Target, GTP pyrophosphokinase from Paenibacillus: MATLEKAIKIAVLMHEGQTDKSGRPYILHPLRLMHKATISEDQRIVAVLHDIVENTSYTLNDLKFDGFSDDIISAIDHLTKRENEAYEDYIDRLGQNELAKQVKFLEINDNLRGSSLNSVIDLNSNHIQEYRMAAQRLLG

Starting design, a 64-residue minibinder: MRRLTASQLRRVLDRQARKNPDSPAARAFLRRPTSRAELVRVIIDFIENDGDFDVEAYAEAARD

Backbone model:
């Protein structure tokens, strides 16, 4: 059975060399989500791997081969937006999986946190509007 | 997909406001929003201004 340590190793390997908009290592984002994932080890594993399929060459089949549970694989699948999927449909689909929804709230927290402090400089980010809409849609 | 009721959201917000009592969002909650839509807006204010959405409280409320 794959461990949290194995998940961290995979995340670091697959995200290596990726940077965020500020030029900082991208891996810091999944690690922040993992740190905030306090409910269970499965939540921590899904948090650290949450966008690995979307943003790297790592696949859902690789998750199975590496020994992650079906619950973890399903949550990551729900968190992965599909090609040609409208953003609203993606949010509705991920909301059907409780583990995926919990991790999405952690992602929303990380992306919206401090947006009022950054509003003068970062007002043109389309992602902020999408995260607000996602939160509103998931909460109801 | 079942969404939390206003009562469940209020329990989440009560815990959230205790964690961040000095935020503008906590002060907005103290004005006692009553509709579900108002409660959702207060939660989003918590996320944006300086608080984290309390995912643990949400998960607990959803089980009840």

The binder lays its third and fourth helices against a largely helical site on the target. There, hydrophobic residues such as Ile39, Phe105, Leu106, Leu112 and Leu139 lie among polar ones such as Gln102, Asn109 and Arg132. All structures and changes in binding described here come from computation, not from measurement.

## V55I

Binder Val55, in helix 4, rests against target Gln102, Phe105 and Leu106. What does one more carbon do in V55I?

The swap is predicted to strengthen binding, and this mutant becomes the working design. Ile55 keeps the contacts with Gln102 and Leu106, though not Phe105, while binder Ile47 and Glu48 gain backbone hydrogen bonds to target Gly114. The larger branched side chain probably fills the space better.

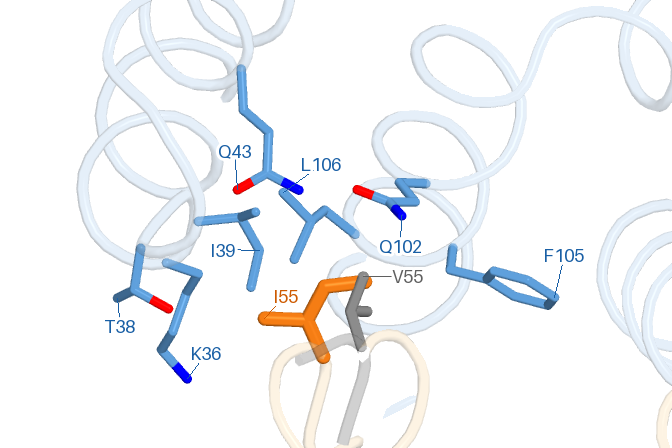
V55I beside target Gln102, Phe105 and Leu106, with the old side chain gray, the new one orange and target residues blue. Each close-up shows one of several predicted models, with close polar atoms joined by dashes; a bond that most other predictions lack is treated as absent in the text.

## Y58F

Also in helix 4, binder Tyr58 touches target Gln102, Phe105 and Leu139. What happens when Y58F removes its hydroxyl?

Predicted binding is weaker, so tyrosine stays. The mutant cannot be placed reliably on the target, which leaves any role for the hydroxyl uncertain.

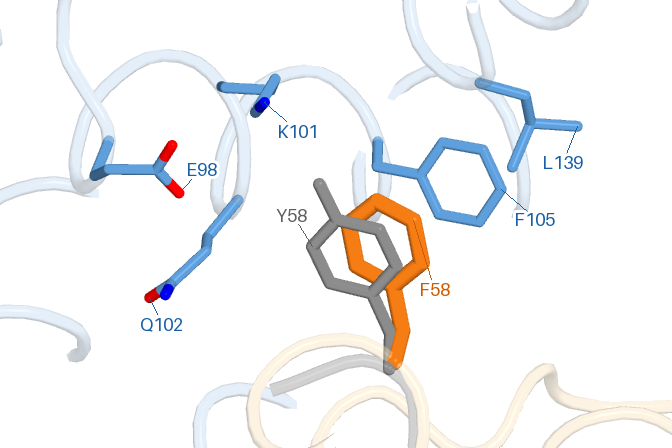
Y58F with target Lys101, Gln102, Phe105 and Leu139.

## I47M

Binder Ile47, in helix 3, contacts target Asn109, Leu112 and Arg113 and shares a backbone hydrogen bond with Gly114. How does I47M fare?

Predicted affinity increases, and the swap is kept. Met47 lies against Asn109, and both it and binder Gly51 make backbone hydrogen bonds to that residue, although binder Glu48 loses its backbone bonds to target Gly114 through Ser116. A flexible, unbranched chain may settle more easily around Asn109.

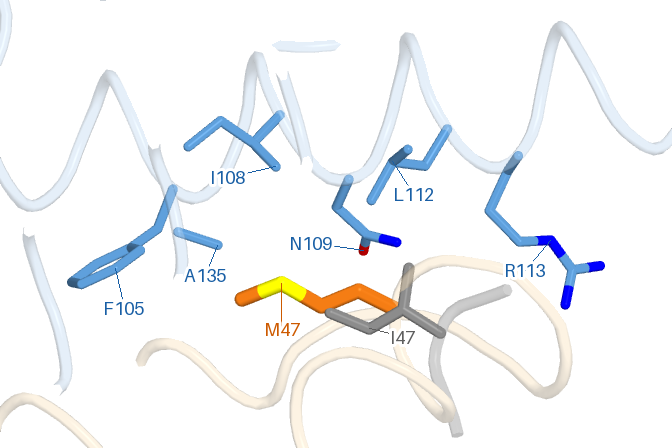
I47M among target Phe105, Asn109, Leu112 and Arg113.

## D52N

Asp52, in the binder loop between helices 3 and 4, forms a salt bridge with target Lys36. What comes of making it neutral with D52N?

The calculation strongly disfavors this mutant, and Asp52 remains. Asn52 only grazes target Lys36, Asn109 and Arg113. Since the two side chains are nearly the same size, the lost charge is the likely cause.

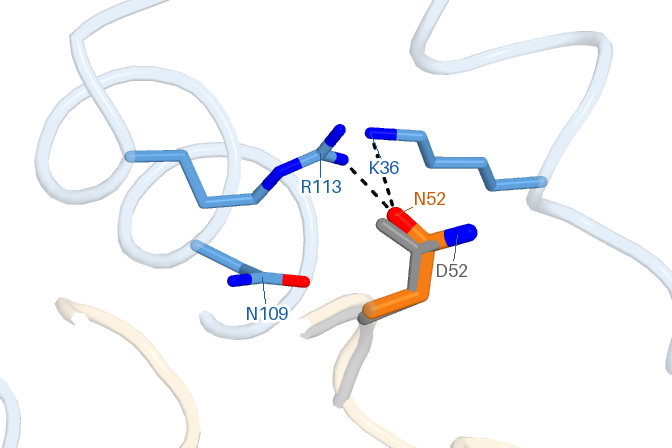
D52N near target Lys36, Asn109 and Arg113.

## A59G

Binder Ala59, in helix 4, touches target Ile39. What if A59G takes away its methyl group?

Predicted binding is essentially unchanged, and the working design keeps alanine. Gly59 makes only faint contact with target Ile39 and Gln102, and binder Glu56 also comes off Ile39. The methyl group seems to contribute little.

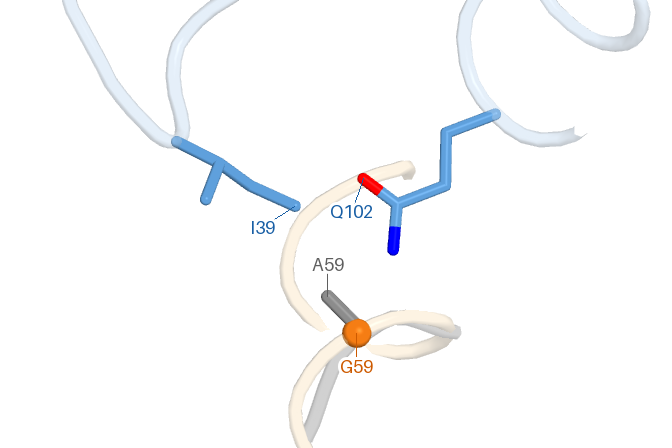
A59G beside target Ile39 and Gln102.

## E56N

Glu56, in binder helix 4, lies against target Thr38 and Ile39 and hydrogen-bonds to Thr38. How does the shorter, neutral side chain of E56N compare?

Predicted affinity decreases sharply, and the swap is dropped. Asn56 retains the hydrogen bond but no longer packs against either residue. Glutamate's reach, and perhaps its charge, appears to matter beyond that bond.

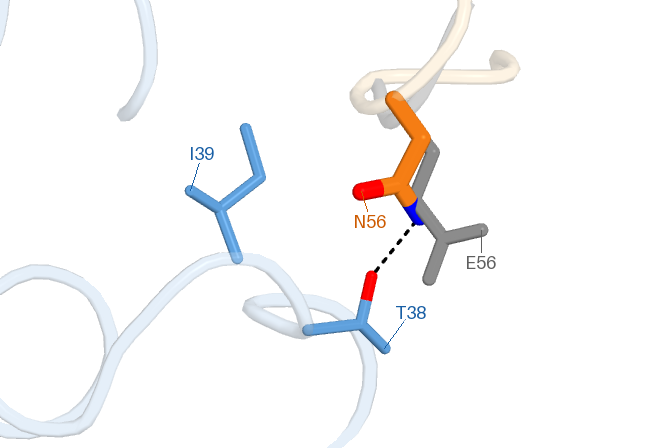
E56N next to target Thr38 and Ile39.

## Y58L

Binder Tyr58 now rests on target Gln102 and Phe105. What follows when Y58L trades its ring for an aliphatic chain?

This swap is predicted to weaken binding greatly and is set aside. Leu58 touches target Phe105 and Leu139 but not Gln102, and contacts at the binder's N-terminus rearrange. Since phenylalanine also falls short, the position may need both tyrosine's ring and its polar tip.

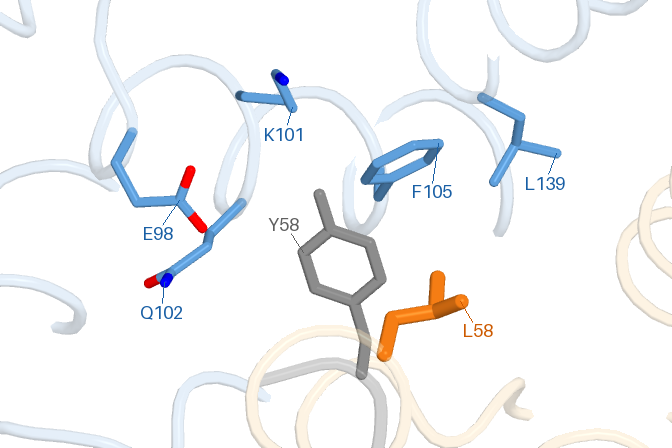
Y58L with target Gln102, Phe105 and Leu139.

## F53R

Binder loop residue Phe53 sits against target Phe105 and Asn109, with a backbone hydrogen bond to the latter. What does a positive charge do here, in F53R?

Predicted binding is much weaker, so Phe53 stays. No trustworthy arrangement of the complex emerges, leaving the new contacts unknown. Losing the aromatic packing against Phe105 is a plausible cause.

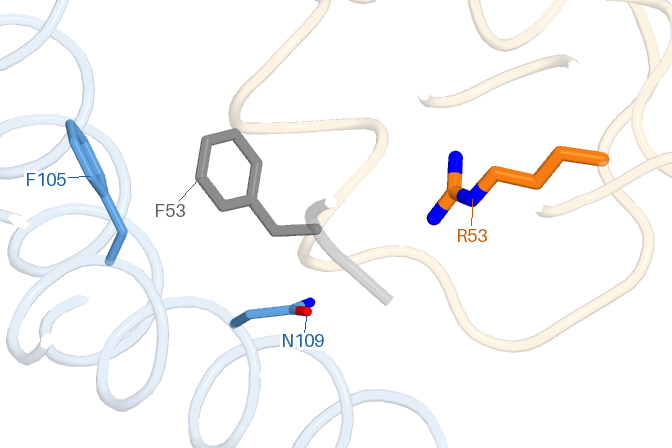
F53R, overlaid on the earlier design's pose, with target Phe105 and Asn109.

## V40L

In helix 3, binder Val40 meets target Gln136, Leu139 and Gly140. What is the effect of lengthening it with V40L?

The mutant is disfavored by the calculation, and valine is retained. Leu40 keeps Leu139 and Gly140 but loses Gln136, while binder Glu56 stops packing against target Thr38 and Ile39. Although other contacts form, the extra bulk may nudge the binder out of position.

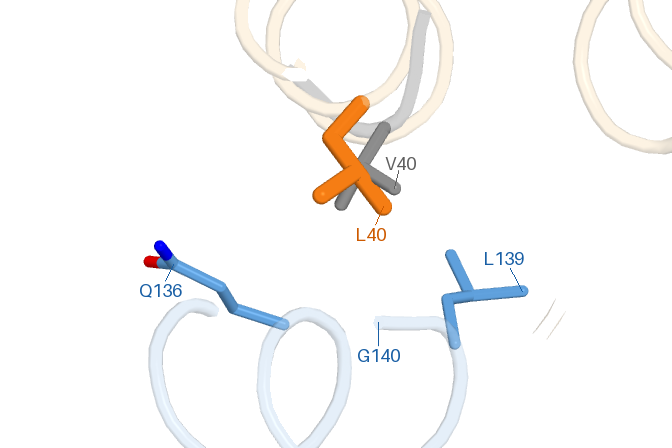
V40L against target Gln136, Leu139 and Gly140.

## N49E

Binder Asn49, in the loop after helix 3, only brushes target Arg113. How does an acidic residue do there, in N49E?

Predicted binding is stronger, and the swap joins the working design. Glu49 makes a backbone hydrogen bond to target Gly114, and binder Glu48 regains its own to Gly114 and Ser115, though binder Asp52 stops packing against target Lys36. Glu49 shows no salt bridge, so the benefit may come from better backbone pairing.

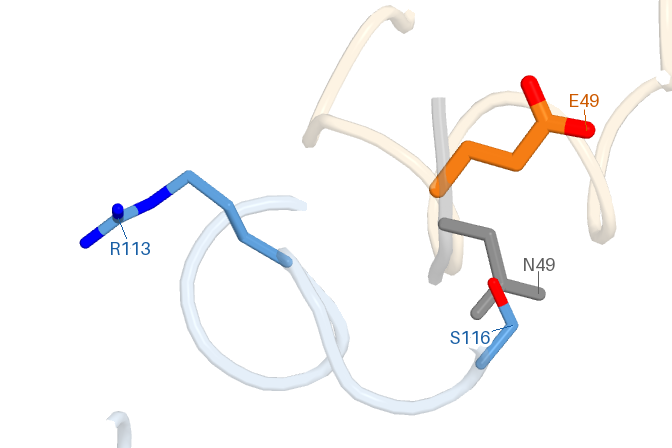
N49E near target Arg113 and Ser116.

## A59F

Binder Ala59 still touches only target Ile39. What happens when A59F puts a large ring there?

Predicted affinity decreases steeply, and alanine stays. Phe59 reaches target Ile39, Gln102 and Phe105, but binder Met1 loses target Gly95 and Leu138, and binder Arg2 loses its bond to target Lys101. With glycine tolerated, this suggests a space that takes a bulky group only by displacing the binder.

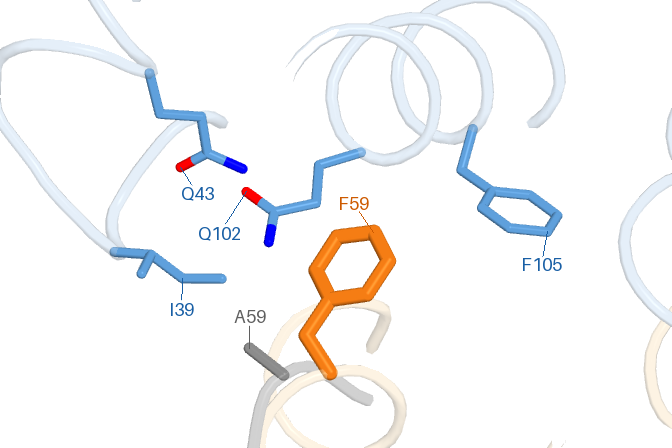
A59F among target Ile39, Gln43, Gln102 and Phe105.

## I55S

Binder Ile55 nestles against target Gln102 and Leu106. How does the small, polar side chain of I55S fare?

The swap is predicted to weaken binding substantially and is not kept. Ser55 scarcely reaches target Lys36, Ile39 and Leu106, and binder Glu56 and Tyr58 lose contacts too. The order of isoleucine, valine, then serine suggests that this position rewards hydrophobic volume.

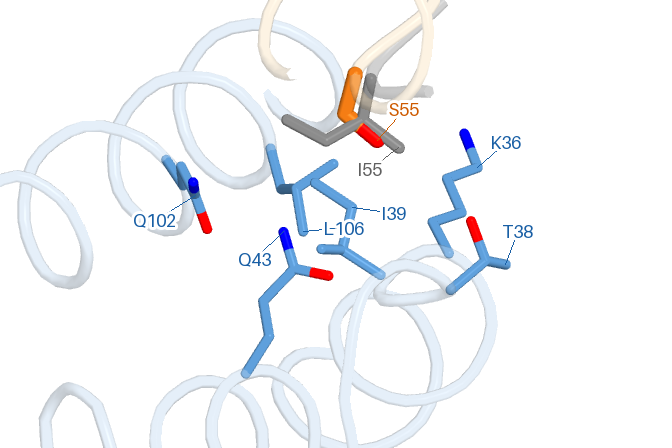
I55S with target Lys36, Ile39, Gln102 and Leu106.

## R36S

Binder Arg36, in helix 3, hydrogen-bonds to the backbone of target Leu139 and Gly140 and leans on Gly140. What does shortening it with R36S do?

Predicted binding is far weaker, and the mutant is discarded. Ser36 has no lasting contact with the target. It probably lacks the length and positive charge to engage the end of the target chain.

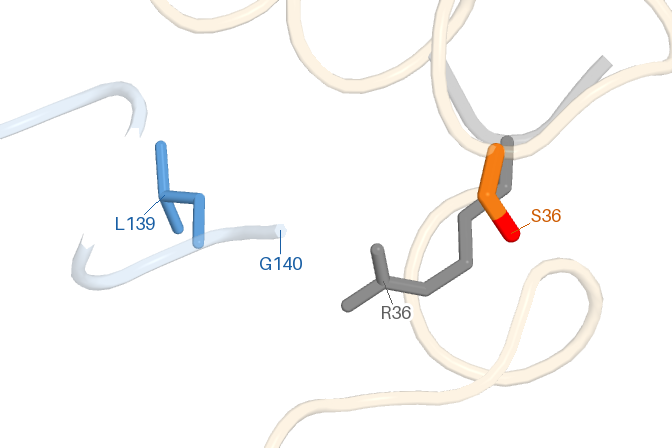
R36S beside target Leu139 and Gly140.

## D52Q

In the working design, binder Asp52 now shows only a backbone hydrogen bond to target Asn109. What about the longer, neutral D52Q?

The calculation heavily disfavors it, so aspartate stays. Gln52 hardly meets Asn109, and binder Met47 and Phe53 stop packing against that residue. Both amides tried here lose, which points to a need for negative charge near target Lys36 and Arg113.

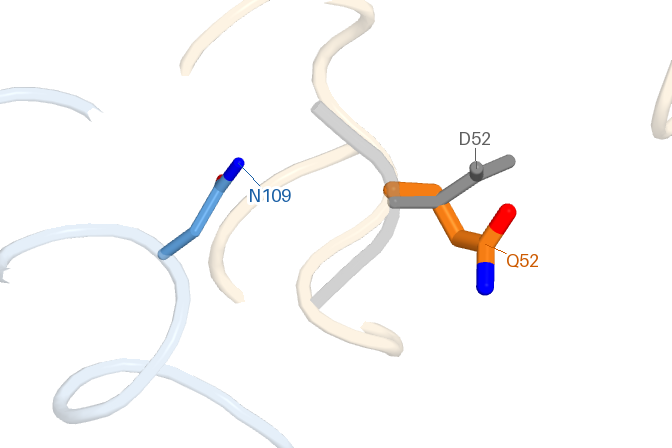
D52Q next to target Asn109.

## E48D

Binder Glu48, at the end of helix 3, touches target Leu112, forms a salt bridge with Arg132 and makes backbone hydrogen bonds to Gly114, Ser115 and Ser116. What if E48D keeps the charge but removes one carbon?

Predicted affinity decreases greatly, and Glu48 is retained. Asp48 holds no steady contact with the target. Charge alone seems insufficient: glutamate's length may let it reach Arg132 while its backbone pairs with the target loop.

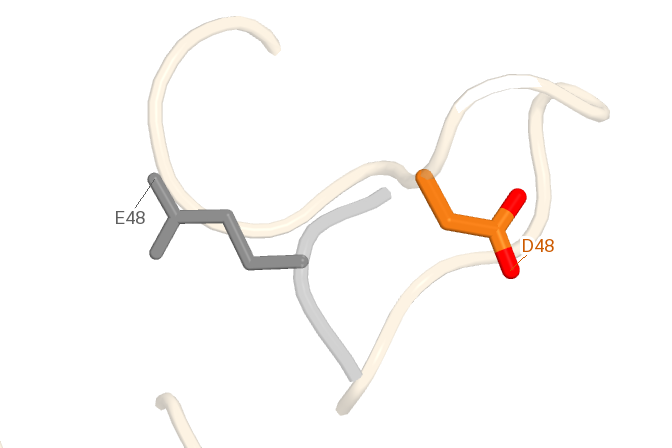
E48D, with the old binder overlaid on the new pose.

## R36K

Binder Arg36 still rests on target Gly140 and bonds to the backbone there and at Leu139. How does a different positive side chain compare, in R36K?

This swap is favored by the calculation and is kept. Binder Lys36 touches Gly140 without arginine's hydrogen bonds, while binder Arg3, Val40 and Met47 gain contacts with target Leu138, Gln136 and Phe105, respectively. A long, positive side chain seems to suffice, though the local contacts do not explain lysine's advantage.

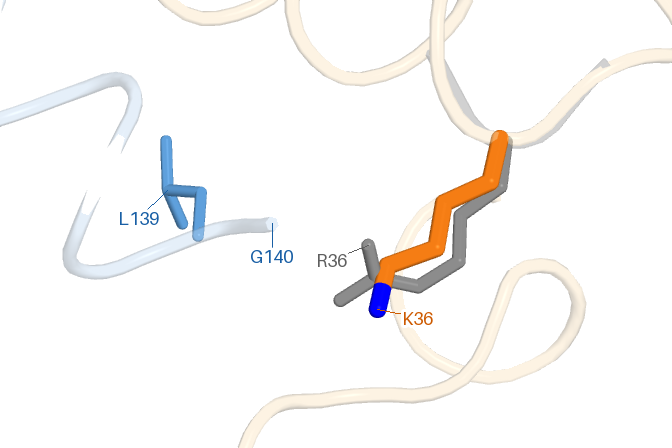
R36K beside target Leu139 and Gly140.

## What does this target want from a binder?

The best design carries R36K+I47M+N49E+V55I. Its predicted binding is far stronger than that of the start, and its interface is modelled with confidence.

Final design: MRRLTASQLRRVLDRQARKNPDSPAARAFLRRPTSKAELVRVIIDFMEEDGDFDIEAYAEAARD

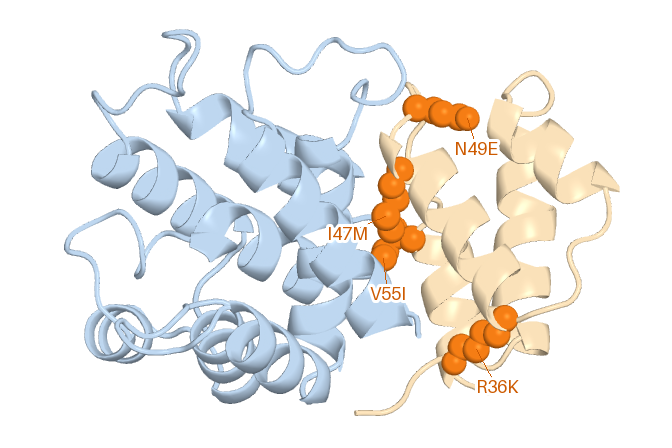
The whole final complex, with the target pale blue, the binder pale orange and the side chains that differ from the start as orange spheres.

The predictions favor a fitted hydrophobic center. Flexible Met47 and aromatic Phe53 of the binder meet target Phe105 and Asn109, while binder Ile55 and Tyr58 cover target Gln102, Phe105 and Leu106. Binder Val40 lies on the target's last helix, along with the untested Ile43 and Ile44.

Around that center, they favor charged side chains of suitable length. The binder does best with Glu48 reaching target Arg132, Asp52 near target Lys36 and Arg113, and Glu56 on target Thr38 and Ile39. Lysine is preferred at binder position 36, facing target Gly140, and glutamate at 49, where the binder backbone pairs with the target loop at Gly114.

The predictions disfavor shortening binder positions 48 or 56, neutralizing 52, putting serine at 36 or 55, and placing arginine at 53 or either phenylalanine or leucine at 58. They also disfavor extra bulk at 40 and 59, where a larger side chain can gain some contacts while costing others across the interface.